# Designing a minibinder against a bacterial helix-hairpin-helix protein

The target is a helix-hairpin-helix domain-containing protein from Bacteria.

Target sequence: MNNTTDVNQASCDDLLMLPGITLAQAKRIMSYIEKHNGFQTKEEFLDYLPSIGVLPQYYVKIEPLVHVIPLPPTWMKETSSSMPKSTRILDL

Starting binder: SEKERIKLIIKIMERNLSKMEKVYERKENGEEEEEPDYELNEWSKEELEEYIKLLKKQIKKLKKLT

The two are predicted to dock like this:
């Protein structure tokens, strides 16, 4: 529980704080998370970085700054919430 | 340990090097990509070649630390 960033819950600003991450790369990470329901492991995240052009010298520096907690499966969101985001303020 | 962390990073880099070399070969041969949504498909051969060189250089550098 060191002061590391959960990639799947990171804001754009959180991602921009990572060494070597540009705004364009941060946006691509966030888009990937939305499209694929997040990364399942830290290794998956690190495997993704080359595909968006993160320079190799930064991997050693990024690795200790992040962790990954898998998001719930998409079917679980759909099943448990016939009304989207039922746990939002307006629902309660 | 730090050395074990660096070895894991090297393993990840070598796997990605293999993937990038395969994408480069498909572009060189004019073959269609197997994963149409894979972001490396957007890269030119020249961009891939340049990144592959950087990746090989970094792998070599990190291996000296283990």
């Amino acid at each position: 529980m060191n002061n590391t960033t959960d990639v799947n819950q990171a804001s754009c600003d959180d991602l921009l704080m990572l060494p070597g991450i540009t705004l364009a790369q941060a946006k691509r990470i966030m888009s990937y998370i939305e499209k694929h329901n997040g990364f399942q492991t830290k290794e998956e995240f690190l495997d993704y970085l080359p595909s968006i052009g993160v320079l190799p010298q930064y991997y050693v520096k990024i690795e200790p700054l992040v962790h990954v907690i898998p998001l719930p499966p998409t079917w679980m969101k759909e099943t448990s919430s016939s009304m989207p985001k039922s746990t939002r303020i307006l629902d309660l | 340990s730090e050395k074990e962390r660096i070895k894991l990073i090297i393993k990840i880099m070598e796997r990605n090097l293999s993937k990038m070399e395969k994408v480069y070969e498909r572009k060189e041969n004019g073959e269609e990509e197997e994963e149409p949504d894979y972001e490396l498909n957007e890269w030119s051969k020249e961009e891939l070649e340049e990144y592959i060189k950087l990746l090989k250089k970094q792998i070599k550098k990190l291996k000296k630390l283990t």

All structures and binding effects described here are computed predictions, not measurements.

## The loop and the surface around target Pro50 and Pro56

The first step changes binder methionine 20 to phenylalanine, glutamate 39 to glycine and asparagine 41 to aspartate. Predicted affinity is higher, and this becomes the working design, the basis for subsequent replacements. In helix 1, Phe20 rests on target Pro50, as methionine did. In the loop, Gly39 gives up a salt bridge to target Arg28, a hydrogen bond to Tyr48 and packing against Tyr48 and Ser51, while position 41 makes no lasting contact either way. The contacts do not explain the gain, and no single replacement can take the credit.

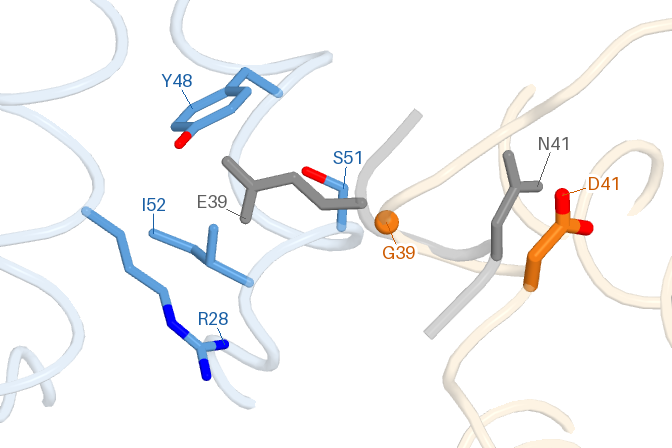
Glutamate 39 to glycine and asparagine 41 to aspartate near target Arg28, Tyr48 and Ser51, with old side chains gray, new ones orange and target residues blue. These views use one predicted model apiece and draw its polar contacts as dashes; the discussion ignores those that don't recur across predictions.

Changing leucine 54 to serine in binder helix 2 is expected to reduce affinity, so leucine stays. Both residues touch target Pro56, though the small, polar serine may cover its ring less well in this design.

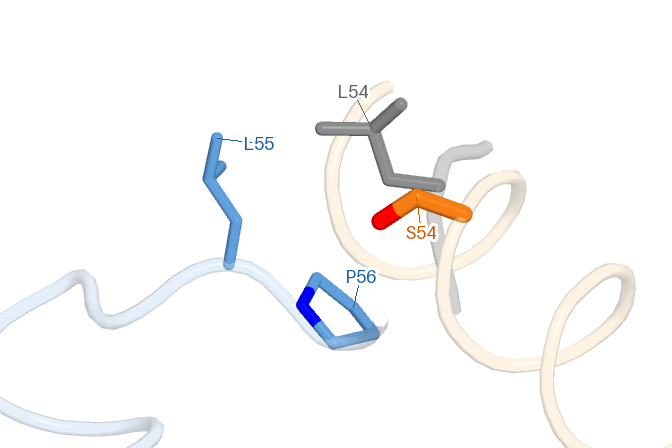
Leucine 54 to serine, beside target Leu55 and Pro56.

The next step combines arginine 5 to lysine, tyrosine 51 to lysine and leucine 62 to phenylalanine. Predicted affinity is much lower, and none is kept. Binder Tyr51 lay against target Pro50, Gly53, Val54 and Pro56, hydrogen bonding to the Val54 backbone and Tyr59, whereas Lys51 only grazes Gly53. Binder Lys5 loses arginine's salt bridge to target Glu63 and its hydrogen bond to the Val60 backbone. Position 62 still meets Val60. Placing a charge against a largely nonpolar patch is one plausible cost.

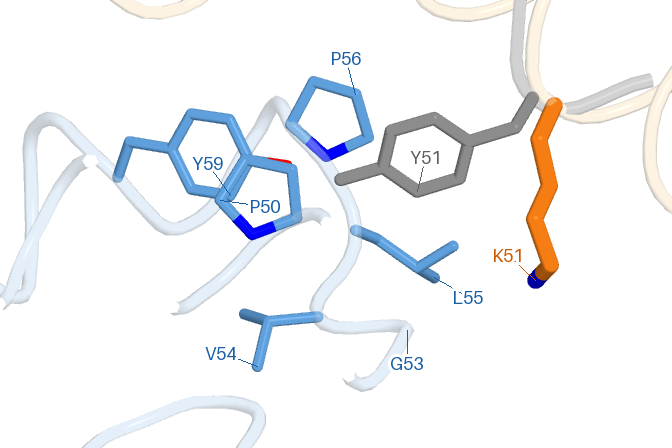
Tyrosine 51 to lysine, with target Pro50, Gly53, Val54, Pro56 and Tyr59.

## Helix 1 and the target helix it faces

Replacing binder leucine 8 with tryptophan is expected to enhance affinity, and Trp8 joins the working design. Leucine only brushed target Glu43, but tryptophan lies against Lys42, Glu43, Leu46 and Glu63. Its broad ring probably buries surface that leucine could not reach, including the nonpolar stems of the charged side chains.

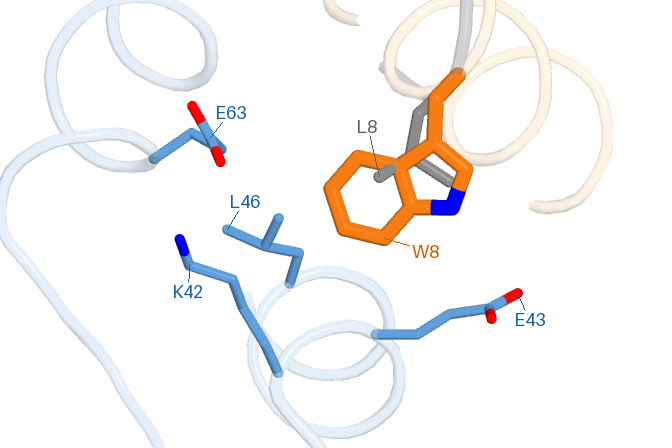
Leucine 8 to tryptophan, among target Lys42, Glu43, Leu46 and Glu63.

Asparagine 16 to glutamine, phenylalanine 20 to alanine and leucine 62 to alanine together give much lower predicted affinity and are discarded. Binder Asn16 had hydrogen bonded to target Asp47 and, with Phe20, covered target Pro50, while binder Leu62 met target Val60. The variant cannot be placed reliably on the target, so its contacts are unknown, though shrinking two hydrophobic side chains may contribute.

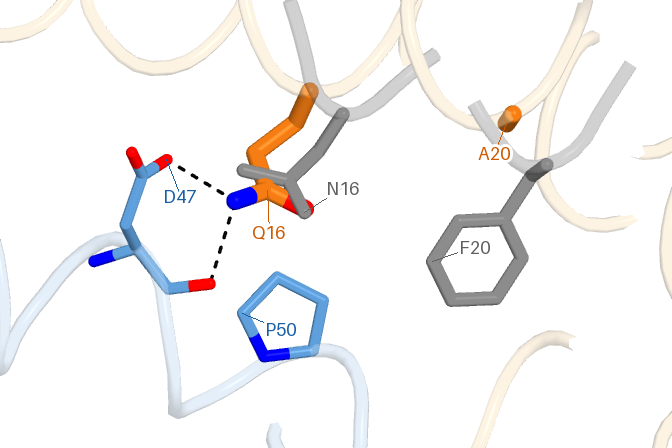
Asparagine 16 to glutamine and phenylalanine 20 to alanine, near target Asp47 and Pro50.

## Helix 2 around target Pro56

With binder tyrosine 51 changed to methionine, predicted affinity is higher, and the replacement is carried forward. Met51 keeps the packing on target Gly53 and Pro56 but loses tyrosine's hydrogen bonds and its contact with Pro50 and Val54. Binder Met13 also leaves target Pro56. These losses do not account for a gain; perhaps the flexible, nonpolar chain fits with less strain.

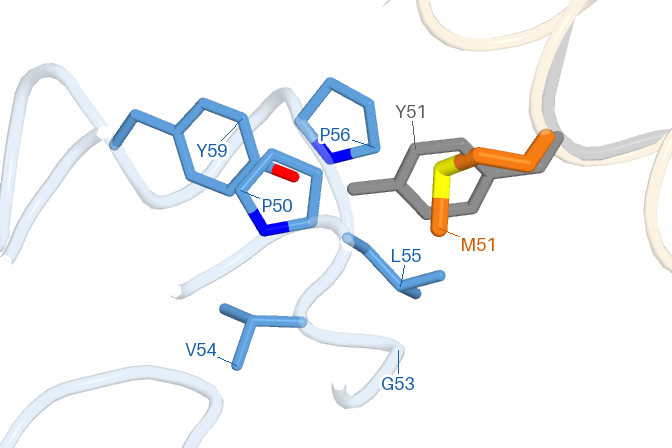
Tyrosine 51 to methionine, with target Pro50, Gly53, Val54, Pro56 and Tyr59.

Changing binder glutamine 58 to tyrosine leaves predicted affinity about the same, and glutamine remains. Either side chain sits against target Pro56 and Gln57, and the ring finds no new partner.

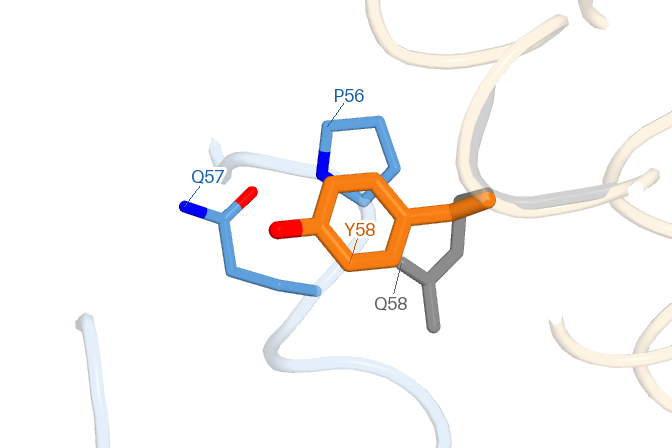
Glutamine 58 to tyrosine, beside target Pro56 and Gln57.

Leucine 54 to serine is tried again, now in a binder carrying Trp8 and Met51. Predicted affinity is essentially unchanged, and the working design keeps leucine. Serine touches target Pro56 as before, so its earlier cost seems to depend on the rest of the design.

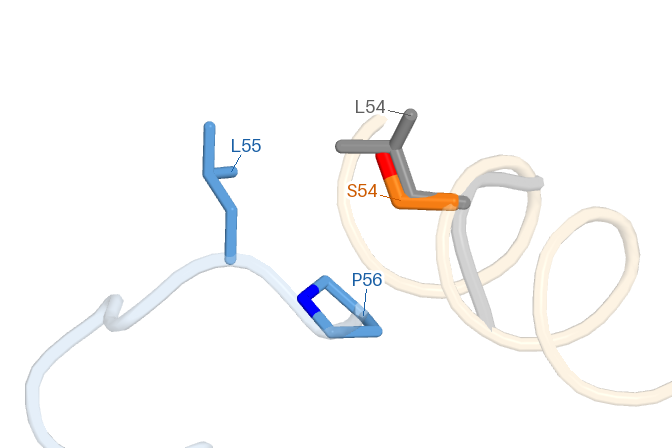
Leucine 54 to serine in the updated binder, beside target Leu55 and Pro56.

## The acidic patch and neighboring nonpolar surfaces

Arginine 15 to asparagine, in binder helix 1, is expected to reduce affinity greatly and is dropped. Arginine forms salt bridges with target Glu43 and Asp47, while the shorter, neutral asparagine offers just a hydrogen bond to Asp47. This acidic patch appears to favor a long, positively charged partner.

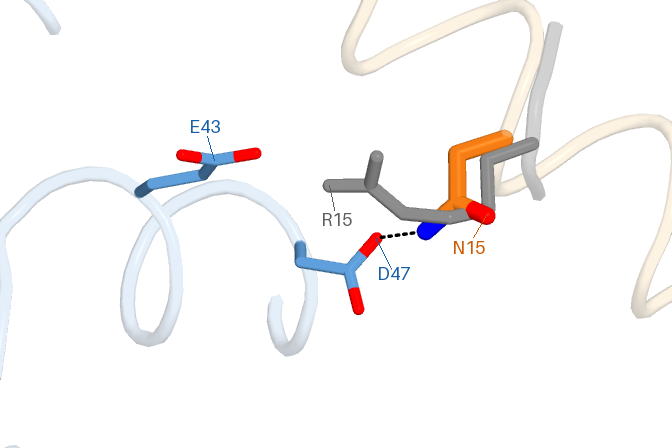
Arginine 15 to asparagine, facing target Glu43 and Asp47.

Changing binder methionine 51 to glutamine makes predicted affinity much lower, so methionine stays. Glutamine trades the packing on target Gly53 and Pro56 for a hydrogen bond to the Val54 backbone. Alongside the tyrosine and lysine results, this suggests that nonpolar contact matters more here than hydrogen bonding.

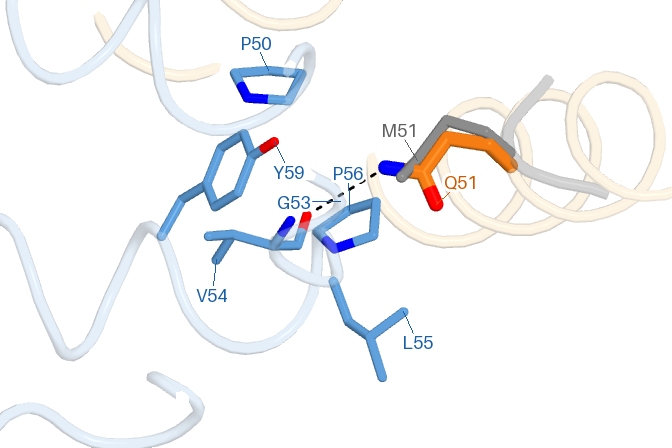
Methionine 51 to glutamine, with target Gly53, Val54 and Pro56.

For binder phenylalanine 20 to leucine, predicted affinity is lower, and the replacement is set aside. Leucine does not hold the contact with target Pro50 that both phenylalanine and the original methionine make. Reach therefore seems to matter as well as hydrophobicity.

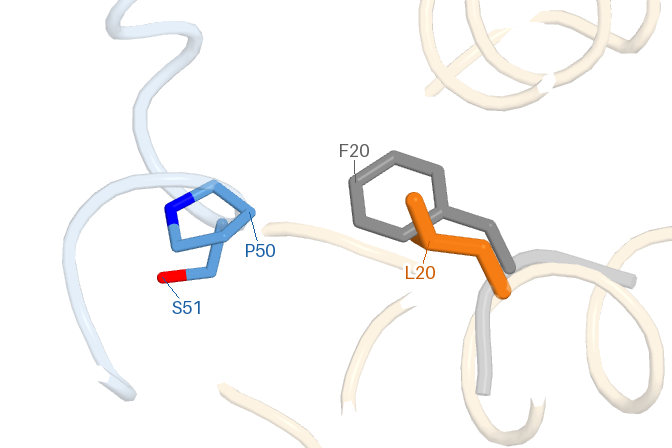
Phenylalanine 20 to leucine, near target Pro50 and Ser51.

One step changes isoleucine 9 to lysine, isoleucine 12 to histidine and tyrosine 38 to asparagine. It is expected to reduce affinity sharply and is not adopted. In the working design, Ile9 covers target Val60 and Glu63, Ile12 covers target Glu43, Leu46 and Asp47, and the loop's Tyr38 lies on target Tyr48 and Ser51. No dependable binding arrangement emerges for the variant. More polar side chains may disrupt this packing, but their effects cannot be separated.

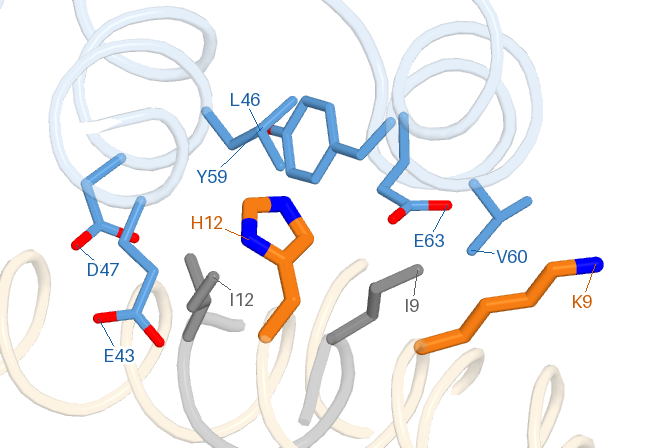
Isoleucine 9 to lysine and isoleucine 12 to histidine, with target Glu43, Leu46, Asp47, Val60 and Glu63.

Near the end of binder helix 2, leucine 62 to isoleucine makes little difference to predicted affinity and is not kept. Both isomers give target Val60 a hydrophobic partner. Binder Ile6 also comes to touch that valine, without evident benefit.

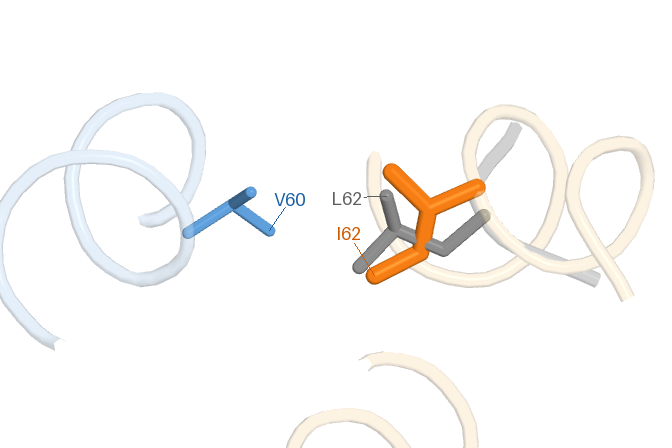
Leucine 62 to isoleucine, beside target Val60.

Methionine 13 to isoleucine, arginine 15 to tyrosine and leucine 55 to isoleucine come next. Predicted affinity is far lower, and the working design stands. Binder positions 13 and 55 retain their contacts with target Tyr59 and Pro56, respectively. Tyr15 leans on target Asp47 but cannot form arginine's salt bridges. That loss echoes the asparagine result, although the branched isoleucines could also contribute.

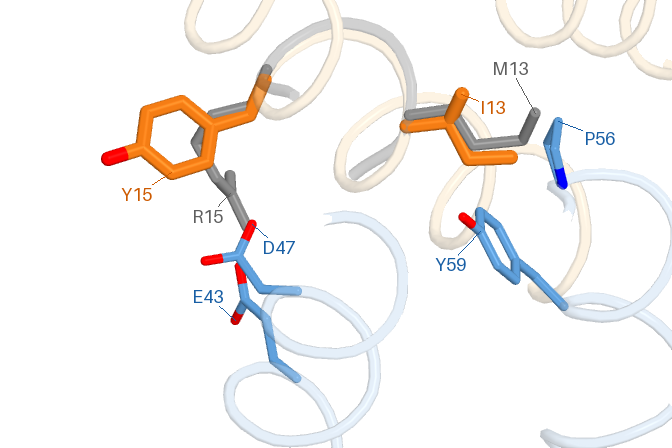
Arginine 15 to tyrosine and methionine 13 to isoleucine, with target Glu43, Asp47, Pro56 and Tyr59.

## Along the target helix from Pro56 to Pro64

Changing binder arginine 5 to valine leaves predicted affinity roughly level, and arginine is retained. Valine still touches target Glu63 but loses the salt bridge to it and the hydrogen bond to the Val60 backbone. Meanwhile, binder Ile9 gains contact with target Tyr59, and binder Trp8 leaves target Glu63. The polar contacts of Arg5 appear dispensable, possibly because water competes for them.

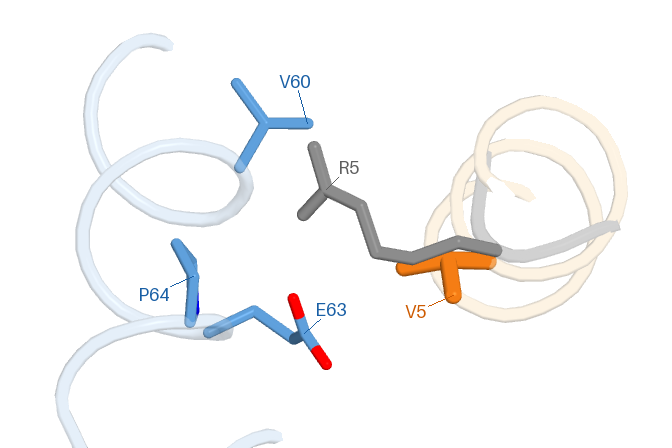
Arginine 5 to valine, near target Val60, Glu63 and Pro64.

Binder glutamine 58 to valine is expected to reduce affinity substantially and is rejected. Valine touches target Pro56 and Gln57, as glutamine and tyrosine do, so the contacts leave the drop unexplained. Branching close to the backbone may suit this helical position poorly.

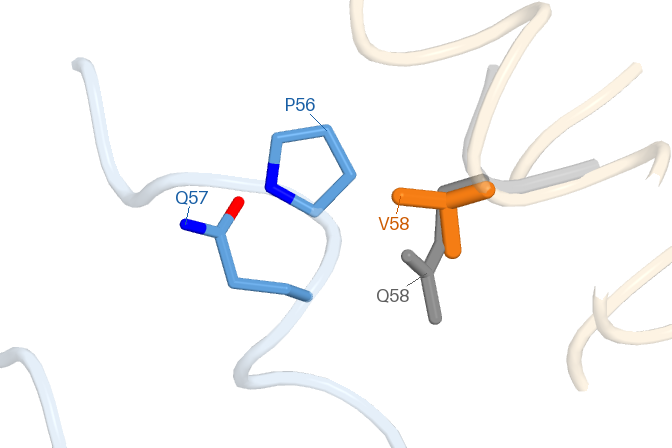
Glutamine 58 to valine, beside target Pro56 and Gln57.

With binder leucine 54 changed to tyrosine, predicted affinity is much lower, and leucine stays. Leucine rests on target Pro56, while the variant's placement is too uncertain to assign contacts. Since serine is tolerated better, the bulky ring may simply lack room.

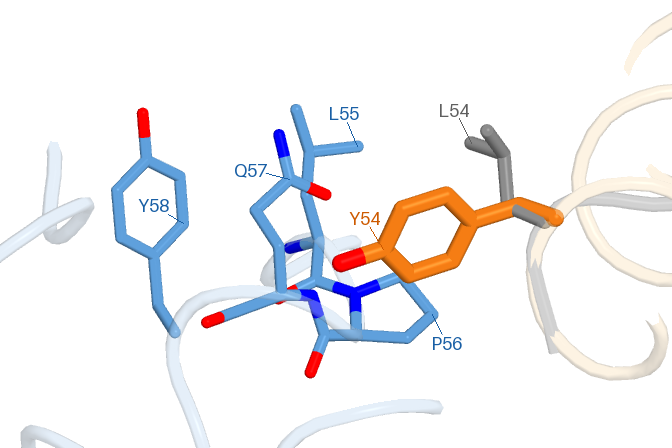
Leucine 54 to tyrosine, laid onto the earlier design's pose beside target Leu55, Pro56, Gln57 and Tyr58.

## The whole interface

The best design carries leucine 8 to tryptophan, methionine 20 to phenylalanine, glutamate 39 to glycine, asparagine 41 to aspartate and tyrosine 51 to methionine. Its predicted affinity is much higher than the starting binder's, and its interface is modeled with confidence.

Final binder: SEKERIKWIIKIMERNLSKFEKVYERKENGEEEEEPDYGLDEWSKEELEEMIKLLKKQIKKLKKLT

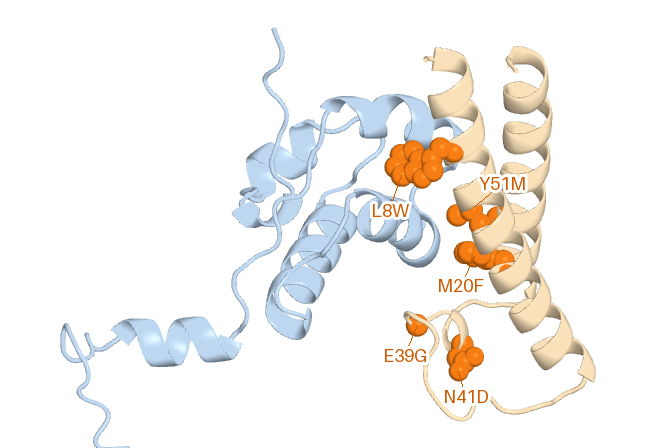
The final complex, with the target pale blue, the binder pale orange and side chains that differ from the start as orange spheres.

The predictions favor a binder with a large aromatic residue at position 8 over target Leu46 and its neighbors, and arginine at 15 against target Glu43 and Asp47. They also favor phenylalanine at 20, reaching target Pro50, and a flexible, nonpolar methionine at 51 on target Gly53 and Pro56. Binder Ile9, Ile12, Asn16 and Tyr38 look worth keeping, though the evidence comes only from combined replacements.

There is some freedom in the binder, since valine at 5, tyrosine at 58 and isoleucine at 62 each leave predicted affinity about the same. The predictions argue against removing the charge at 15, shortening the side chain at 20, or placing a strongly polar residue at 51, a bulky ring at 54 or valine at 58.